# A helical minibinder against a Roadblock/LC7 domain

The starting design was an 84-residue helical minibinder that the model could not place with confidence on its target, a Roadblock/LC7 domain protein from Teredinibacter turnerae. All structures and binding outcomes here are computer predictions, with no measurements behind them.

Target: MKKIASDLIPIVEEHCKQLLQETSGVFTVVLATADGFDIASASIRGTDPAKIAAMSSSMMSICAAAADETHLGSTNGMTITSDKGLLYSTYIEINGLNYILCVIADSSVIQAQVIYRCNDLSKRLKFL

Starting binder: NEARELLREALELLEELEEEFPEARDNPSFRKARSRVRRRLERVEGDDSRTISIARFLLAEVRIIVFFLRAELRRRRRRRRRRQ

Predicted complex (target, then binder):
Amino acid sequence: MKKIASDLIPIVEEHCKQLLQETSGVFTVVLATADGFDIASASIRGTDPAKIAAMSSSMMSICAAAADETHLGSTNGMTITSDKGLLYSTYIEINGLNYILCVIADSSVIQAQVIYRCNDLSKRLKFL
Amino acid sequence: NEARELLREALELLEELEEEFPEARDNPSFRKARSRVRRRLERVEGDDSRTISIARFLLAEVRIIVFFLRAELRRRRRRRRRRQ
Repeated sequence: MKKIASDLIPIVEEHCKQLLQETSGVFTVVLATADGFDIASASIRGTDPAKIAAMSSSMMSICAAAADETHLGSTNGMTITSDKGLLYSTYIEINGLNYILCVIADSSVIQAQVIYRCNDLSKRLKFL
Repeated sequence: NEARELLREALELLEELEEEFPEARDNPSFRKARSRVRRRLERVEGDDSRTISIARFLLAEVRIIVFFLRAELRRRRRRRRRRQ
């Protein structure tokens, strides 16, 4: 298993920025370890990526527990839908390790586009 | 101070579950939660709003994991007693 090399972090941050730029309505993107430590982020609003990373990790663990209790199998991700926007969080695999990708967007966003763009980013980072 | 208290509360919940059901230590969610709590507790240096917020979410995670795991382990214990 292989952690992301520190000299590759700027490349990962550029991919986060690209997702932000390509997806209308998205204002924050955070990539985190499964344990809830931020690795890379992009945002056009004041945000604390360390807090978002930790929140997303804990929320994904809660979702996994709920999925087990309801017999849904493995948890792929979660969505918070609110009157002012949405938060989408999903596992992505980079060099055989699971990471959490979290995207926060305003109410203008189309969720299917967020999912598509997150899957696209996951493919780009898979063998980083 | 407040973040440390929240993290100690989370650790106590895990320890109480393990005391009631020693096999809890082998559960993957239990191990991951305990590791995250211990790691965060080692890093607490101040009591700023970020640190408190992180501790609150981790405590919420632990409460949910402990709730479901305790319920499952009690069900297994009840099934064993019925077969005896």

Each mutant was built on the best design so far, called the reference, and compared with it. Changes are always in the binder.

## Along binder helices 3 and 4

R50M+I64M put methionines at two helix 4 positions, neither with defined contacts yet. By the model, this mutant was less likely to bind. It still had no reliable placement to explain why, and the start remained the reference.

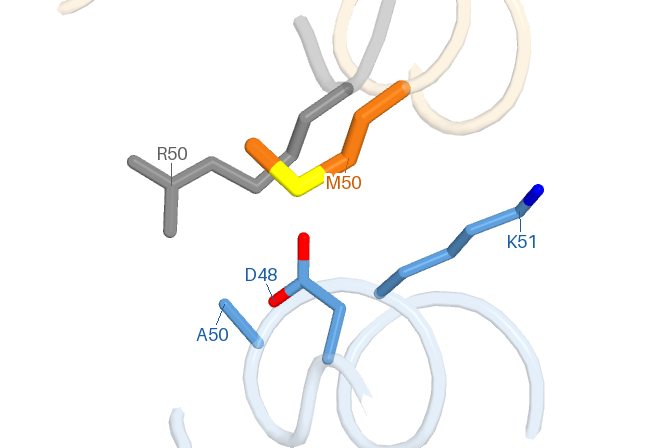
R50M near target D48, A50 and K51, with the old side chain gray, the new one orange and target residues blue. Only one of the repeated predictions is pictured each time, with dashes for its possible hydrogen bonds; the description keeps to bonds found in a majority of the models.

R36L+F57Y+L58A+F68I changed one residue in helix 3 and three in helix 4, again with no known contacts. Predicted binding became less likely, the pose stayed uncertain, and the set was dropped.

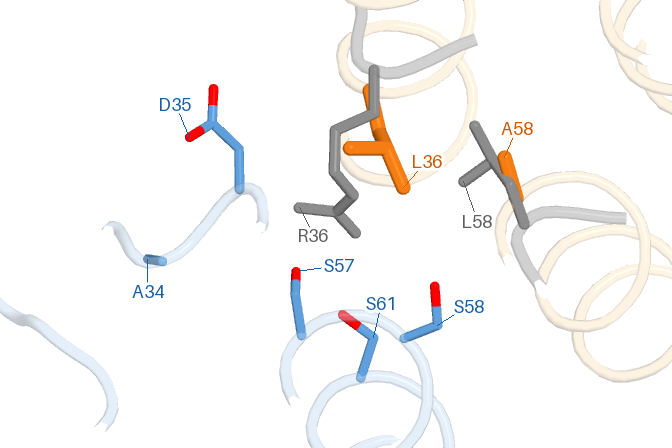
R36L and L58A near target A34, D35, S57, S58 and S61.

L58T+E61D shortened two helix 4 side chains of the still unplaced binder. The model rated it less likely to bind too, and offered no dependable pose to interpret.

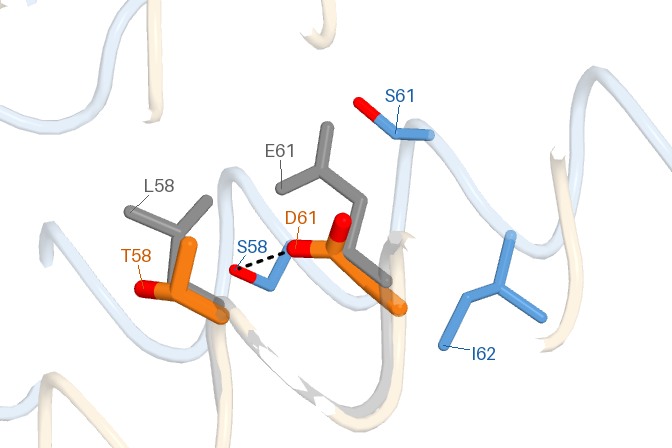
E61D and L58T near target S58, S61 and I62.

R36K+R39A+L58V+E72R changed two residues in each helix of the same starting design. It was more likely to bind, by the model, and became the reference. The binder now had a defined pose: K36 lay against target D35 and hydrogen bonded to target S57, A39 rested on target F37, and V58 grazed target S58. R72 formed salt bridges with target D68 and E69, where the old glutamate would presumably have been repelled. No single change can take the credit.

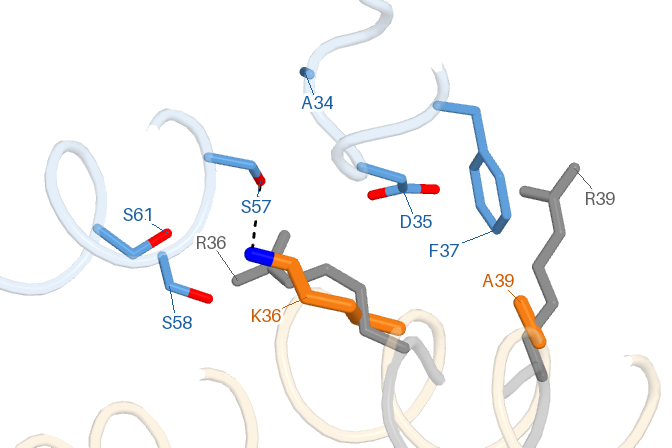
R36K and R39A near target D35, F37, S57, S58 and S61.

## Helix 3 and the target's serines and loop

S29H replaced a serine that made no lasting contact. The model found binding more likely, and H29 was kept. It packed against target A64, A65 and D68 and hydrogen bonded to that aspartate. The larger, polar ring probably bridged a gap that serine could not.

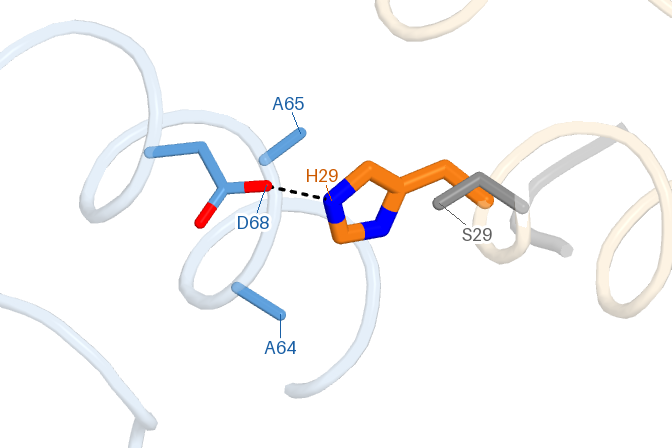
S29H near target A64, A65 and D68.

K36N shortened a lysine that lay against target D35 and hydrogen bonded to target S57, including its backbone, and S61. This mutant was predicted less likely to bind and was set aside. N36 kept only the packing on D35, though binder K32 picked up a bond to target S61. Asparagine, short and neutral, seemed a poor substitute for lysine's reach and charge.

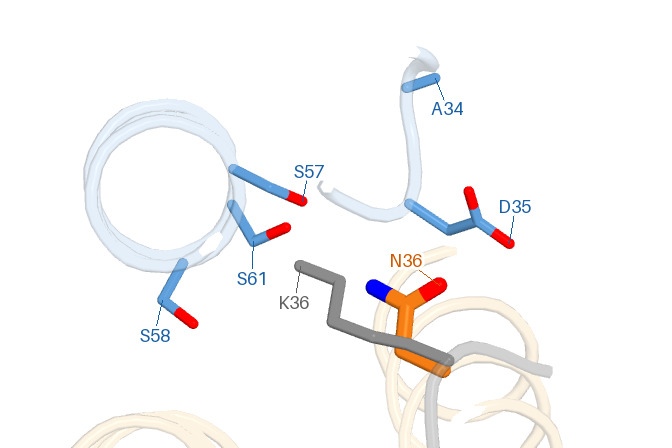
K36N near target D35, S57, S58 and S61.

K36L+E61V made that lysine hydrophobic along with helix 4's E61, which hydrogen bonded to target S58 and S61 and packed against them and I62. Binding became far less likely in the model, so the reference stood. The binder lost its defined pose, plausibly because neither new side chain could hydrogen bond to the serines.

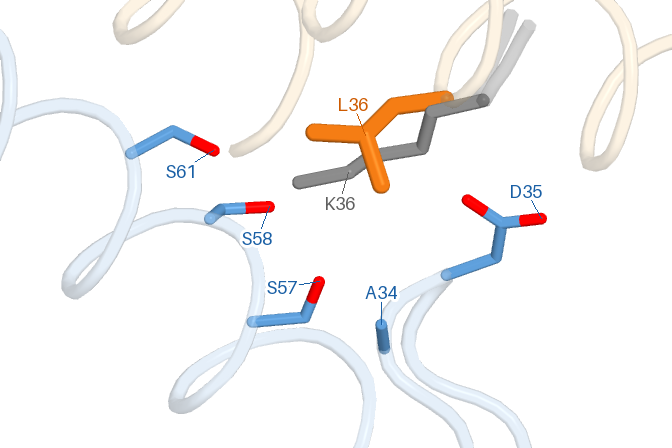
K36L near target D35, S57, S58 and S61.

R40H replaced an arginine that packed on target F37 and hydrogen bonded to the backbone of target G36. By the model it was more likely to bind, making it the new reference. H40 stayed on F37 but bonded to the backbone of target D35 instead, while binder I54 gained contact with target A50. The compact ring may have let the binder sit more snugly against this loop.

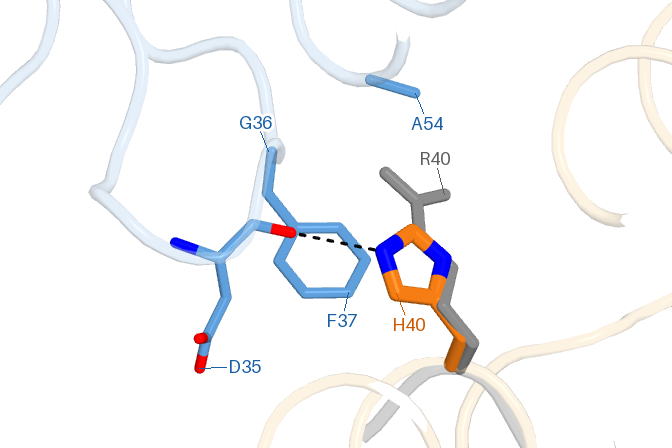
R40H near target D35, G36, F37 and A54.

A39P+E61Q+R72Y+R75F altered the alanine on target F37, the glutamate at the serines, and two arginines: R72 was salt bridged to target E69, and R75 just brushed it. The model judged this far less likely to bind, and it was discarded. P39 and Q61 kept their predecessors' contacts, but neither aromatic residue held on to the target. Binder F57 gained a backbone bond to target S58, while K36 lost target S61 and F68 lost target A65. The missing salt bridge and a proline within a helix were both plausible causes.

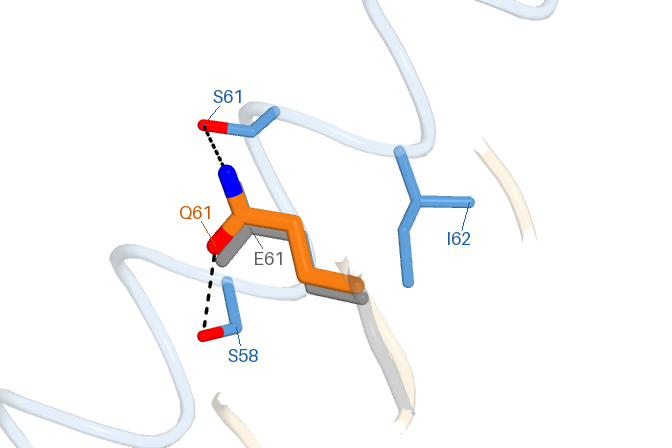
E61Q near target S58, S61 and I62.

K36L alone replaced the lysine spanning target D35, S57 and S61. It was far less likely to bind, by the model, and K36 stayed. Leucine still packed on D35 but made no hydrogen bonds, suggesting that this position needed lysine's charged tip as well as its hydrocarbon stem.

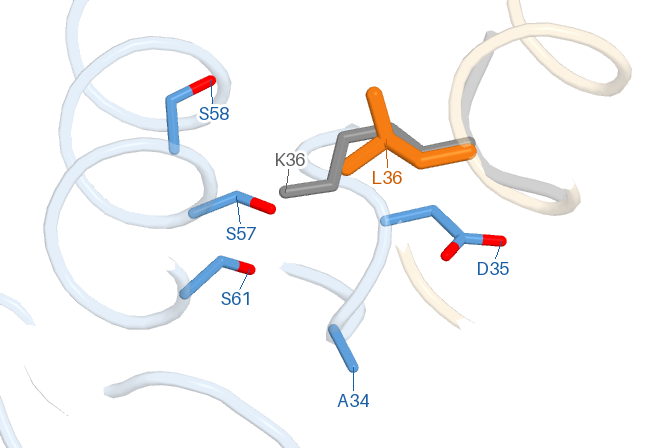
K36L near target A34, D35, S57, S58 and S61.

H29A+K36R removed the ring that lay on target A64, A65 and D68, and restored the original arginine in place of the serine-binding lysine. Predicted binding was far less likely, and neither change was kept. A29 made no lasting contact. R36 bonded to target S57, S58 and the D35 backbone but not S61, and binder I54 lost target A50. Arginine may have fitted less well despite its charge, though losing H29 could also explain the drop.

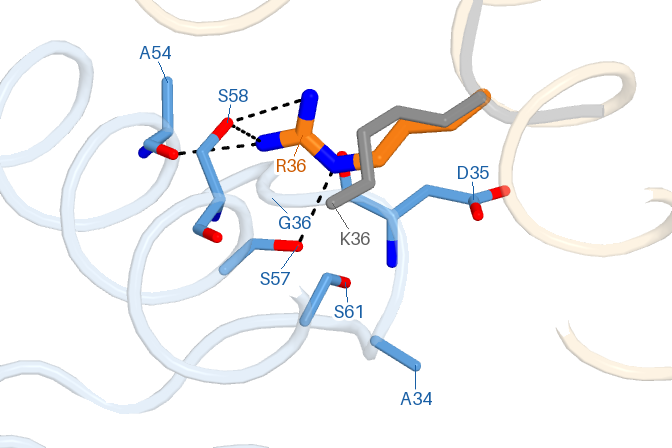
K36R near target D35, G36, A54, S57, S58 and S61.

## Outside the contact surface

E42A+F67G trimmed one residue in each helix, neither in steady contact with the target. The model considered this mutant more likely to bind, and it became the reference. The new residues made no steady contact either, so the interface did not explain the gain.

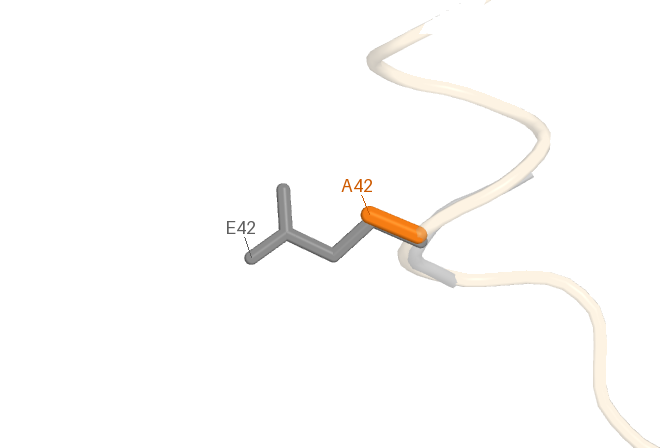
E42A, with no target residue close enough to be drawn.

## Helix 4 and the target's helical face

I54L+F68Y changed an isoleucine resting on target A50, K51 and A54, and a phenylalanine on target A65, A66 and E69. By the model, binding was far less likely, and both were rejected. L54 kept the same partners, but Y68 lacked the A66 contact. Binder R50 also stopped packing on target D48 and K51, and E61 on target I62. Altered branching or the added hydroxyl may have unseated the helix.

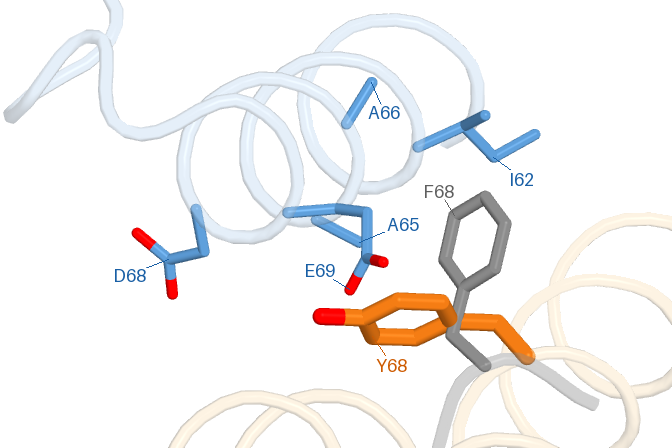
F68Y near target I62, A65, A66, D68 and E69.

F57Y+F68M changed that same phenylalanine and another that touched only target M55. This pair was predicted more likely to bind and was carried forward. Y57 spread across target K51, A54 and M55, while M68 packed on target A65 and A66 without E69. Broader coverage by tyrosine or methionine's flexible fit on the alanines could have helped, but neither was tested alone.

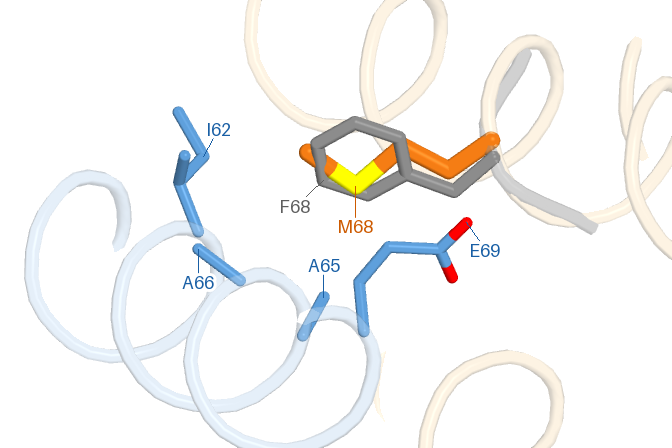
F68M near target I62, A65, A66 and E69.

E61P replaced the glutamate that bonded to target S58 and S61 and lay against I62. The model made it far less likely to bind, leaving the reference unchanged. P61 packed on S58 and I62 without hydrogen bonding. Binder Y57 gained a backbone bond to target S58, but K36 lost its bonds to target S61 and the S57 backbone, and R75 its salt bridge to target E69. Proline probably distorted the helix besides removing a polar partner.

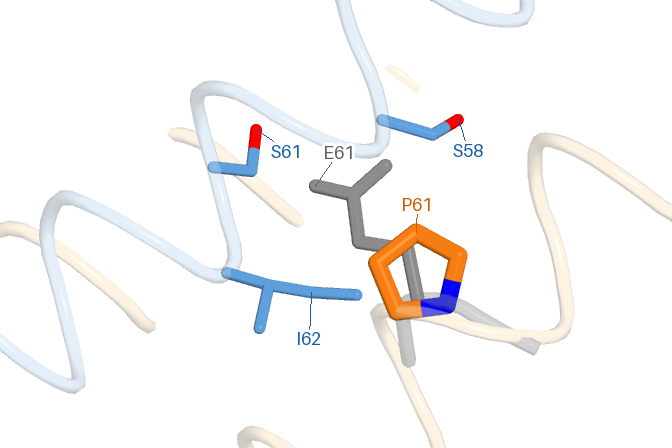
E61P near target S58, S61 and I62.

K36E+R50F+R72Q+R75G removed four positive charges: the lysine at the serines, R50's salt bridge to target D48, and both arginines' bridges to target E69. It was far less likely to bind, by the model, and was dropped. No dependable pose remained, probably because those pairings were gone and E36 would face the like charge of target D35.

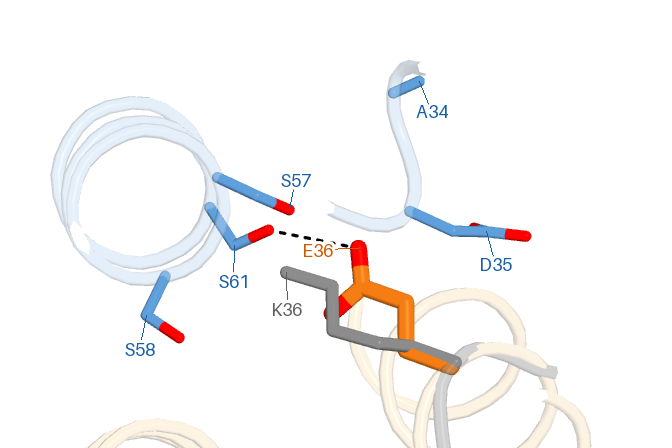
K36E near target A34, D35, S57, S58 and S61.

## What this target wants

The best design combined R36K+R39A+L58V+E72R, S29H, R40H, E42A+F67G and F57Y+F68M. The model rated it far more likely to bind than the start and was confident in its interface.

Final binder: NEARELLREALELLEELEEEFPEARDNPHFRKARSKVRAHLARVEGDDSRTISIARYVLAEVRIIVGMLRARLRRRRRRRRRRQ

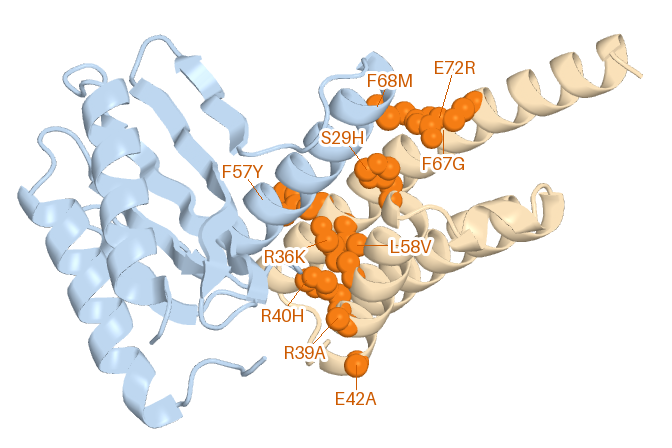
The final complex, with the target pale blue, the binder pale orange and side chains that differ from the start as orange spheres.

On helix 3, the predictions favor a long, positive lysine at 36, reaching target S57 and S61 beside D35. They also favor histidines at 29, for target D68, and at 40, for the D35 backbone and F37. These three have support from single changes. Binder A39 and R43 complete the packing on target F37.

On helix 4, the favored design has a polar E61 at target S58 and S61, flanked by largely nonpolar packing: I54 and Y57 over the target's A50 to M55 stretch, I64 on target I62, and M68 on target A65 and A66. Arginines meet the acids at either end, R50 with target D48, and R72 and R75 with target E69. Most of this evidence comes from combined changes or contacts alone.

The predictions argue against leucine or asparagine at 36 and proline at 61 and, less directly, against stripping the positive charges that face the target's acidic residues.